# Editing a minibinder against a DUF6932 family protein

A methionine sits just past the end of a strand on this target, a DUF6932 family protein from Halomonadaceae, with a helical minibinder of 63 residues lying across it. Every structure here is computed, and every gain, loss or lack of change is an estimate, not a measurement.

Target sequence: MNISEFELTYVKNAHRLALFEAFLKFVEKADEYLHPYQLAVYGSFITNKPSPGDIDVILQGFVRKDKWDEYSPSILRLDGPIHVKPFITMSMDDVYHLKPIDNVIKNFSNTEENKLRYFDIASYVQITF

Starting binder: MTPVERRFEELLARFERAMDADEDAADLAHELKFVTVDYPDLDDRFMDVEFDAHERREARRAQ

Co-folded model of the target and the binder:
Amino acid sequence: MNISEFELTYVKNAHRLALFEAFLKFVEKADEYLHPYQLAVYGSFITNKPSPGDIDVILQGFVRKDKWDEYSPSILRLDGPIHVKPFITMSMDDVYHLKPIDNVIKNFSNTEENKLRYFDIASYVQITF
Amino acid sequence: MTPVERRFEELLARFERAMDADEDAADLAHELKFVTVDYPDLDDRFMDVEFDAHERREARRAQ
């Protein structure tokens, strides 16, 4: 689903619009630091709840080589309504490849700790750019 | 040391050894990312070790 289709589908009221505007700023920042990357939205924002508290995001990507000296994990873990699970690395050679988002979610749920916290990630929406 | 920290240190040492020996470290790196997703300090340490290991490997490959 591209960003325009995502907006049309889920941004149906003023509360959700405010969250979506924060989400767009986050995507802009992610694009500044990462290439390539993929992003999926999960949690209550992709349900029909009128007033979700946040937008939950899974972000996988590689830090752009010209950003390696300035990047830190805190840059894409900003406080606010965007709650990020980052899978970000500096490597772009044969050590890392973007995994299908289904594999990221499956492996993310595999530990006993994560099973209790993330067992209910039943659905997600991948945003294509 | 917590169980998460113990697991992290074990994986990190194996990752660094594999990178320094020019061995395939991809599975170790992916597992490290899953261990560190909710632990920013450990994630930062892994990125430092990853950066330094890649620099050492690039230096070896240029010789």
């Amino acid at each position: 689903m591209n960003i325009s289709e995502f907006e049309l589908t889920y941004v149906k009221n003023a509360h959700r619009l405010a969250l979506f505007e924060a989400f767009l700023k986050f995507v802009e920042k992610a694009d500044e630091y990462l290439h390539p990357y993929q992003l999926a939205v999960y949690g209550s924002f992709i349900t029909n709840k009128p007033s979700p508290g946040d937008i939950d995001v899974i972000l996988q990507g590689f830090v752009r080589k010209d950003k390696w000296d300035e990047y830190s994990p805190s840059i894409l873990r900003l406080d606010g309504p965007i709650h990020v699970k980052p899978f970000i690395t500096m490597s772009m050679d044969d050590v890392y490849h973007l995994k299908p988002i289904d594999n990221v979610i499956k492996n993310f749920s595999n530990t006993e700790e994560n099973k209790l916290r993330y067992f209910d990630i039943a659905s997600y929406v991948q945003i294509t750019f | 040391m917590t169980p998460v920290e113990r697991r992290f240190e074990e994986l990190l040492a194996r990752f660094e050894r594999a990178m320094d020996a020019d061995e395939d470290a991809a599975d170790l790196a992916h597992e490290l990312k899953f261990v560190t997703v909710d632990y920013p300090d450990l994630d930062d340490r892994f990125m430092d070790v990853e950066f330094d290991a890649h620099e050492r490997r690039e230096a070896r490959r240029a010789q």

That methionine is the target's M90, and the strand runs from K85 to T89. The binder meets this region mainly with its second and third helices. Each trial edits the parent sequence, the best design so far, and is judged against it.

## E50D

The binder's E50 hydrogen bonds to target T89 and Y96. Can a shorter acid do the same job?

Predicted affinity falls, and the model finds no reliable pose. Aspartate keeps the charge but may lack the reach.

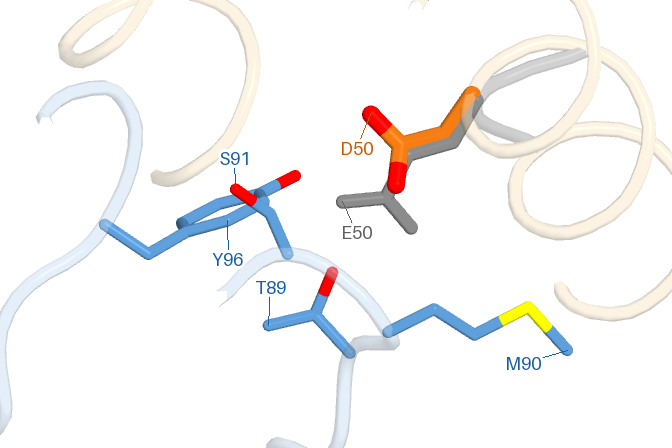
E50D overlaid on the parent's pose near target T89 and Y96, with the old side chain gray, the new one orange and target residues blue. In every panel, a dashed line is a polar contact in that particular model; a bond that most other predictions lack is treated as absent in the text.

## M47H

Binder M47 rests against target Y71, P73, I88, T89 and M90. How does a polar ring fare here?

The edit is predicted to be helpful and joins the parent sequence. H47 still touches Y71, P73 and M90 and adds a hydrogen bond to the backbone of Y71, a plausible source of the gain. Binder E50 trades its bond to T89 for one to the target's M90 backbone.

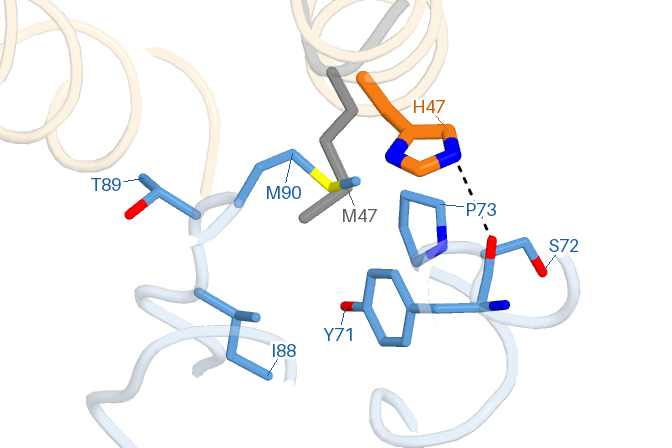
M47H with target Y71, P73 and M90.

## E50L

Binder E50 now lies against target T89 and M90 and bonds to the M90 backbone. Would a hydrophobic side chain suit it?

Predicted affinity falls sharply, with no dependable pose. Leucine can pack but cannot accept a hydrogen bond, which probably matters here.

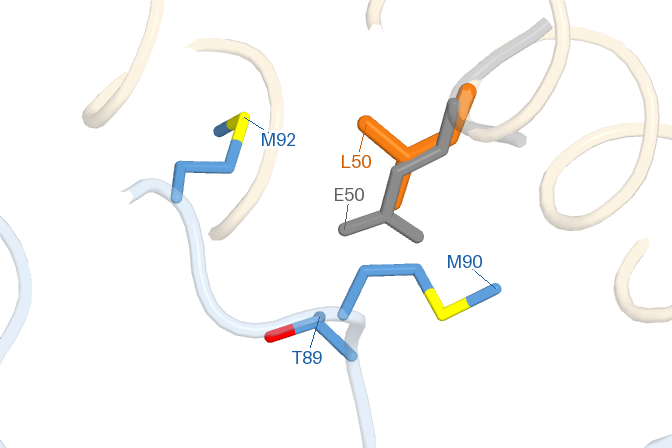
E50L with target T89, M90 and M92.

## A29Q

Binder A29 only grazes target T89 and M92. What does a longer, polar residue bring?

It is predicted to weaken binding greatly, and the binder's placement becomes uncertain. A flexible amide may fit this gap poorly.

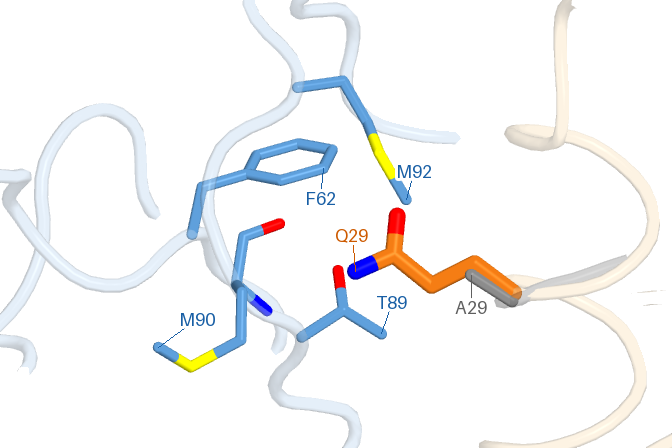
A29Q on the parent's pose, near target T89 and M92.

## D44P/H47Y/E58D

On the binder, D44 brushes target P73, H47 bonds to the Y71 backbone, and E58 sits near the like-charged D93. What happens when all three change?

The combination is predicted to be very harmful and gives no reliable pose. Proline could disturb the third helix, and tyrosine could lose histidine's bond, but neither is tested alone.

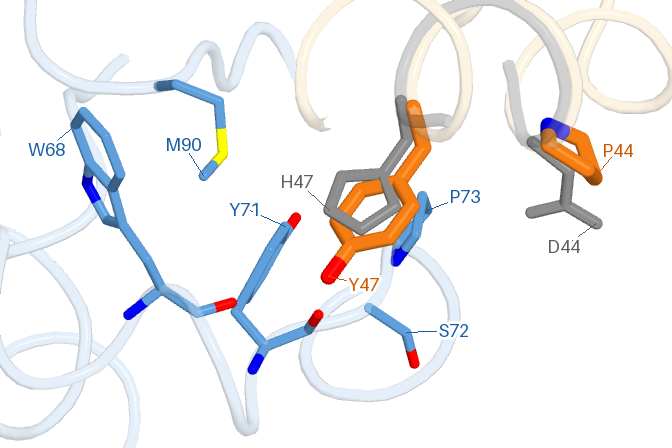
H47Y and D44P on the parent's pose, near target Y71, P73 and M90.

## R57D

Binder R57 makes only glancing contact with target M92 and D93. Does its charge matter?

Predicted affinity falls steeply, leaving the pose in doubt. The target's D93 and D94 make this edge acidic, so it probably prefers a positive partner.

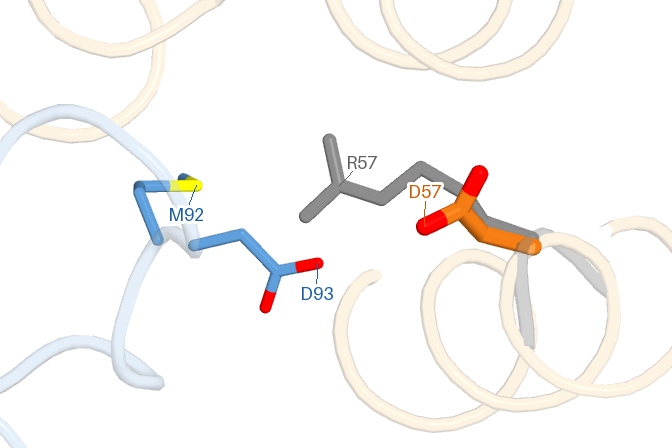
R57D on the parent's pose, near target M92 and D93.

## K33D

Binder K33 stretches along target F87, I88 and T89 and bonds to the I88 backbone. Can a short acid stand in?

The swap is predicted to be very harmful, and no convincing complex emerges. Aspartate likely lacks the length and nonpolar surface to cover the strand.

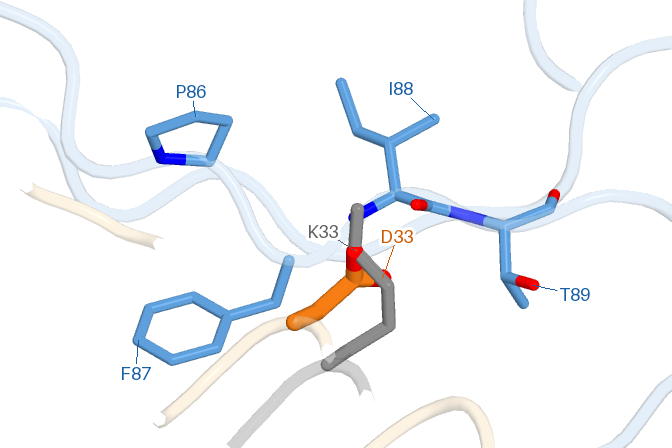
K33D with target F87, I88 and T89.

## D43E/E50L

Binder D43 touches target P73 and forms a salt bridge with R77, while E50 bonds to the M90 backbone. How do a longer acid and a leucine fare together?

Predicted affinity falls a long way, without a trustworthy pose. E50L does this alone, so little can be learned about D43E.

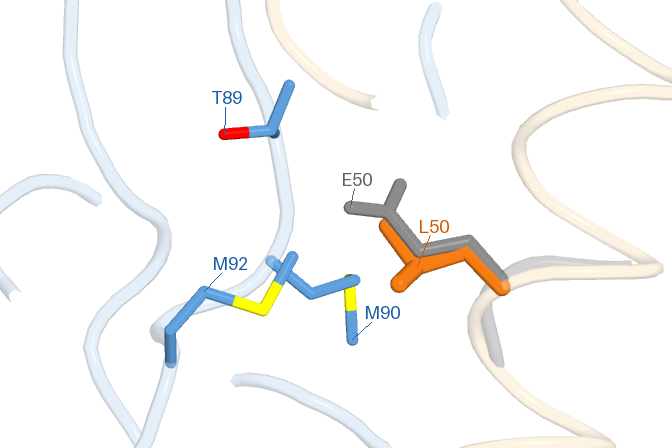
E50L on the parent's pose, near target T89 and M90.

## K33Y

Binder K33 still covers the target strand from F87 to T89. Would an aromatic ring serve?

Tyrosine is predicted to weaken binding severely, with no settled pose. Together with K33D, this suggests the space suits a long, slim, flexible chain.

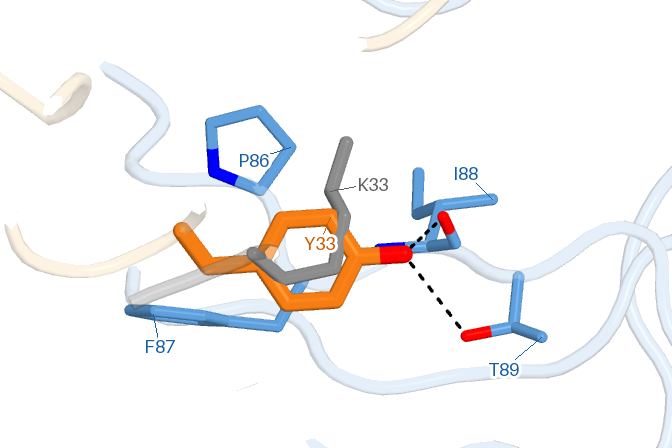
K33Y with target F87, I88 and T89.

## V37W/E50Q

Binder V37 nestles among target K85, P86, F87 and F108, and E50 meets T89 and M90. What comes of enlarging one and neutralizing the other?

The pair is predicted to be harmful, and the pose is unreliable. Tryptophan may crowd the site, or glutamine may be a poorer hydrogen bond acceptor.

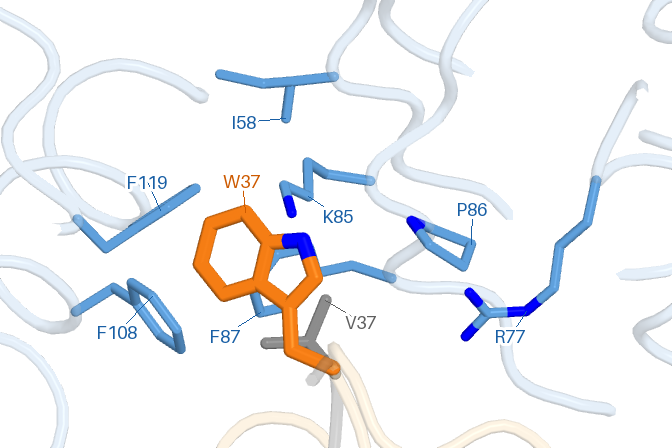
V37W with target K85, P86, F87 and F108.

## D27N/F34Y/D38F

Binder D27 and D38 form salt bridges with target K99 and K85, while F34 contacts F87, V104 and N107. Does trading charge for aromatic surface pay?

Predicted affinity falls heavily, and the model cannot place the binder reliably. The edits remove both acids and bring a hydroxyl to a largely hydrophobic patch, any of which could contribute.

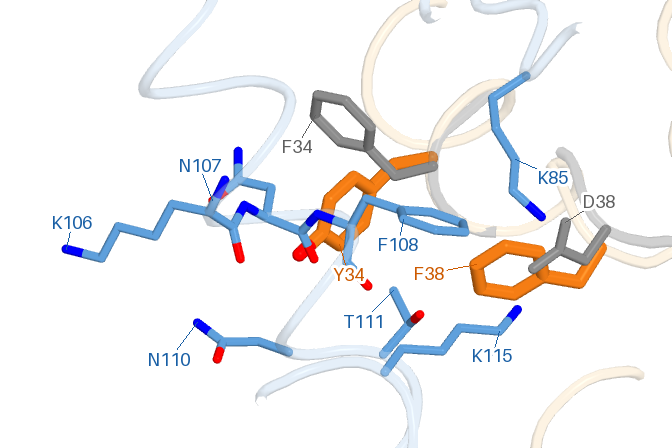
D38F and F34Y on the parent's pose, near target K85, N107 and F108.

## M19L/A29I/D43Q

Binder M19 touches target M92, A29 skims T89 and M92, and D43 contacts P73 and pairs with R77. Where do two branched residues and an amide lead?

Predicted affinity rises, and all three edits enter the parent sequence. Q43 hydrogen bonds to target R77 and reaches P86, I29 just touches T89, and L19 has no lasting contact. Binder E50 regains its bond to T89, though H54 leaves M90. A better fit along the strand is plausible, but no single edit can take the credit.

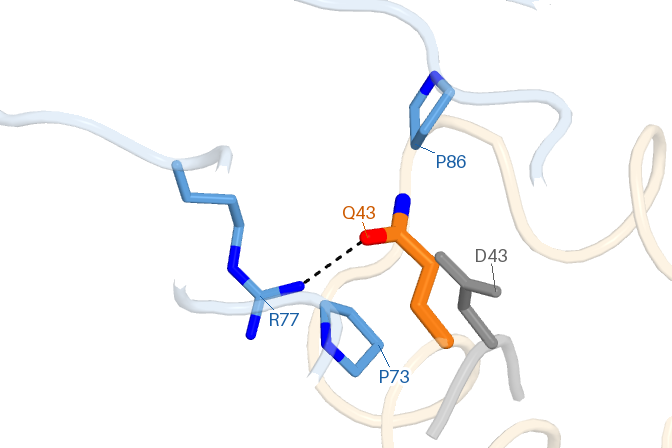
D43Q with target P73, R77 and P86.

## H30D/D44F/F51V

Binder H30 leans on target K99, D44 now forms a salt bridge with R77, and F51 lies against M90. Can these contacts be exchanged for others?

The set is predicted to be very harmful, with no credible pose. Losing the bridge and shrinking the cover over M90 may outweigh any attraction between D30 and K99.

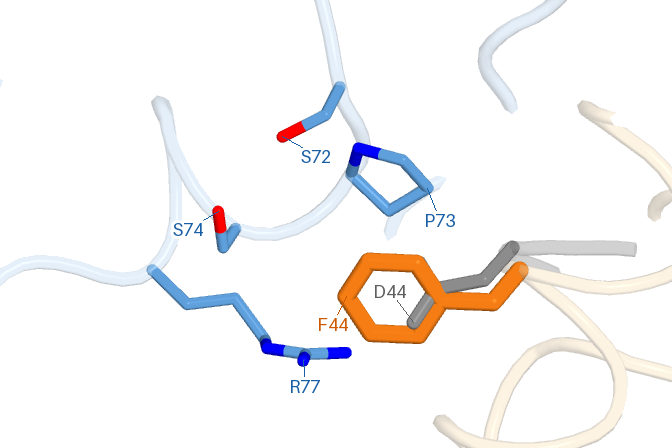
D44F with target P73 and R77.

## K33S/Q43Y/H47W

Binder K33 contacts target F87 and T89, Q43 bonds to R77, and H47 bonds to the Y71 backbone. What do a small residue and two large rings achieve?

They are predicted to weaken binding greatly. Y43 bonds to the target's I88 backbone and W47 reaches V63, yet the bonds to R77 and Y71 vanish and S33 hardly meets F87. The new contacts apparently fail to repay those losses.

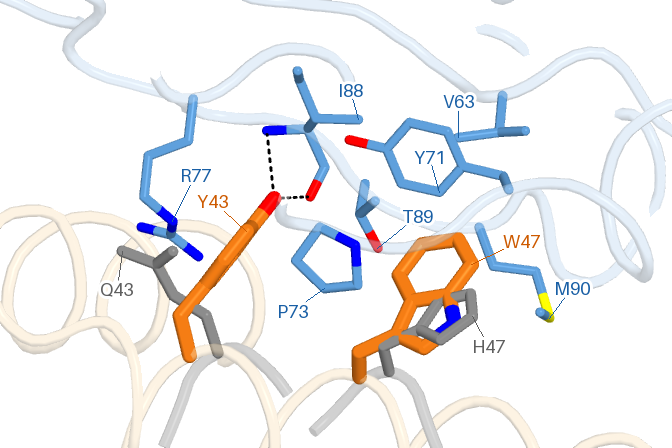
H47W and Q43Y with target V63, Y71, R77 and I88.

## E10D/K33M

Binder E10 has no lasting target contact, and K33 lies on target F87 and T89. How do a shorter acid and a methionine fare?

Predicted affinity rises greatly, and both edits are carried forward. M33 packs against F87, I88 and T89, while binder E50 and H54 gain hydrogen bonds to target S91. D10 remains out of contact. Methionine offers lysine's slim reach without its charge, a likely explanation, though it is not tested alone.

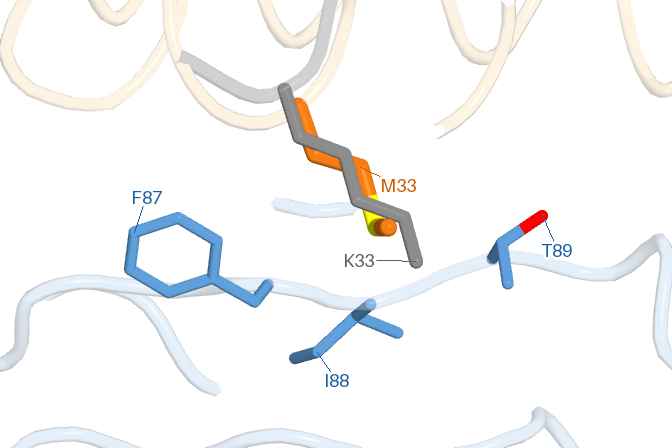
K33M with target F87, I88 and T89.

## R57I

Binder R57 now forms a salt bridge with target D94. Could a hydrophobic residue take its place?

Predicted affinity falls sharply. I57 merely brushes target M92 and the pose shifts, separating binder I29 from V95 and breaking the bond from binder H54 to S91. As with R57D, the positive charge appears to be missed.

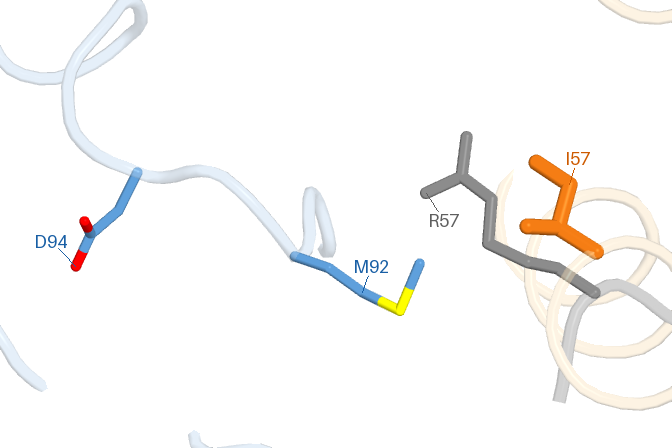
R57I with target M92 and D94.

## Y39Q/P40Q/E50H

Binder Y39 bonds to target R117, P40 touches R77, and E50 bonds to T89, S91 and the backbone of M90 and S91. Can other polar residues keep these links?

The trio is predicted to be very harmful. Q40 still touches R77, but Q39 loses contact, and H50 keeps only the bond to T89 while packing on M90 and M92. Binder H54 also leaves S91. The thinner hydrogen bond network is a likely cause.

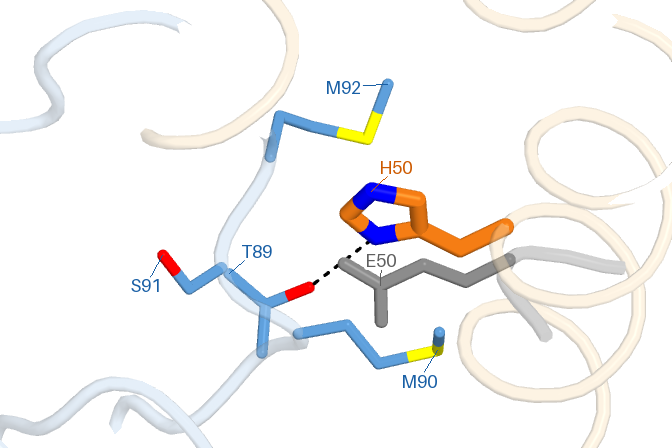
E50H with target T89, M90, S91 and M92.

## M33F/Q43R/E50L

Binder M33 covers the target strand, Q43 bonds to R77, and E50 bonds to T89, M90 and S91. What follows from a ring, a positive charge and a leucine?

They are predicted to weaken binding severely, and no firm pose remains. E50L was already costly alone, although the ring may also crowd the strand and R43 may repel target R77.

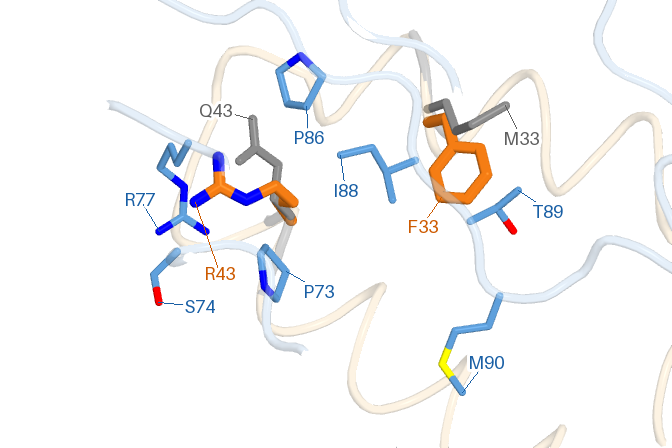
M33F and Q43R on the parent's pose, near target R77, I88 and T89.

## D44E

Binder D44 pairs with target R77. Does one extra methylene matter?

Predicted affinity falls. E44 rests on target P73 and no longer forms the salt bridge, suggesting that aspartate's length positions the charge better.

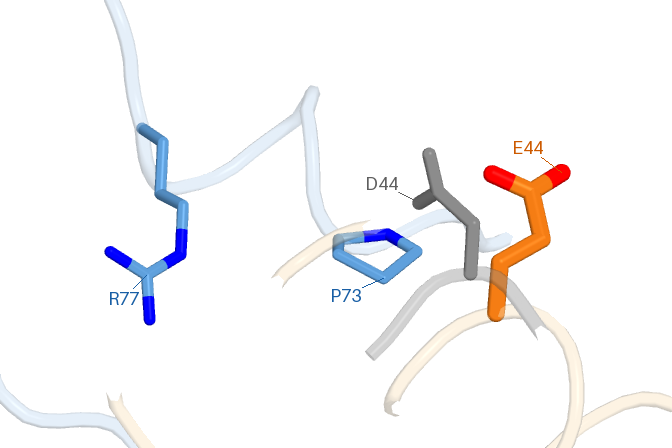
D44E with target P73 and R77.

## What this target wants

The best design carries E10D/M19L/A29I/K33M/D43Q/M47H. Its predicted affinity is far above that of the starting binder, and its interface is modelled with confidence.

Final binder: MTPVERRFEDLLARFERALDADEDAADLIHELMFVTVDYPDLQDRFHDVEFDAHERREARRAQ

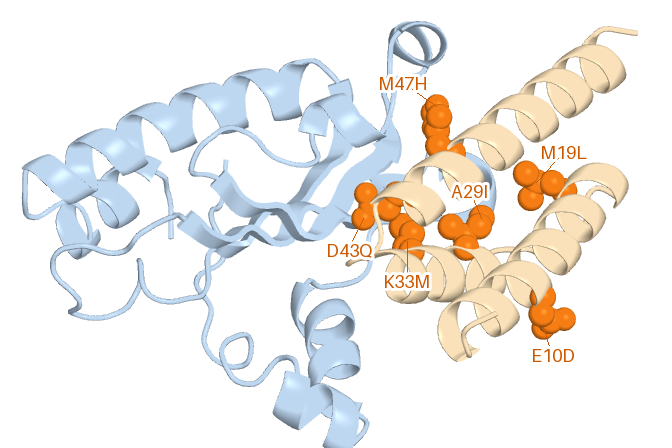
The final complex, with the target pale blue, the binder pale orange and the changed side chains as orange spheres.

The predictions favor a hydrophobic center, with binder M33, F34 and V37 around target F87, I29 against T89 and V95, and F51 on W68 and M90. Position 33 does best with a long, unbranched side chain, while aspartate and tyrosine are each disfavored.

Beside that center, they favor precise hydrogen bonds: histidine at binder position 47 for the target's Y71 backbone, and glutamate at 50, alongside H54, for the stretch from T89 to S91. Every variant that replaces E50 lowers predicted affinity.

At the edges, the favored design answers the target's charges. Binder Q43 and D44 meet R77, D38 meets K85 and R117, and R57 meets D94. The predictions argue against removing the positive charge at 57, lengthening the acid at 44 or putting glutamine at 29. Large rings in place of polar contacts also fare poorly, though that evidence comes from combined edits.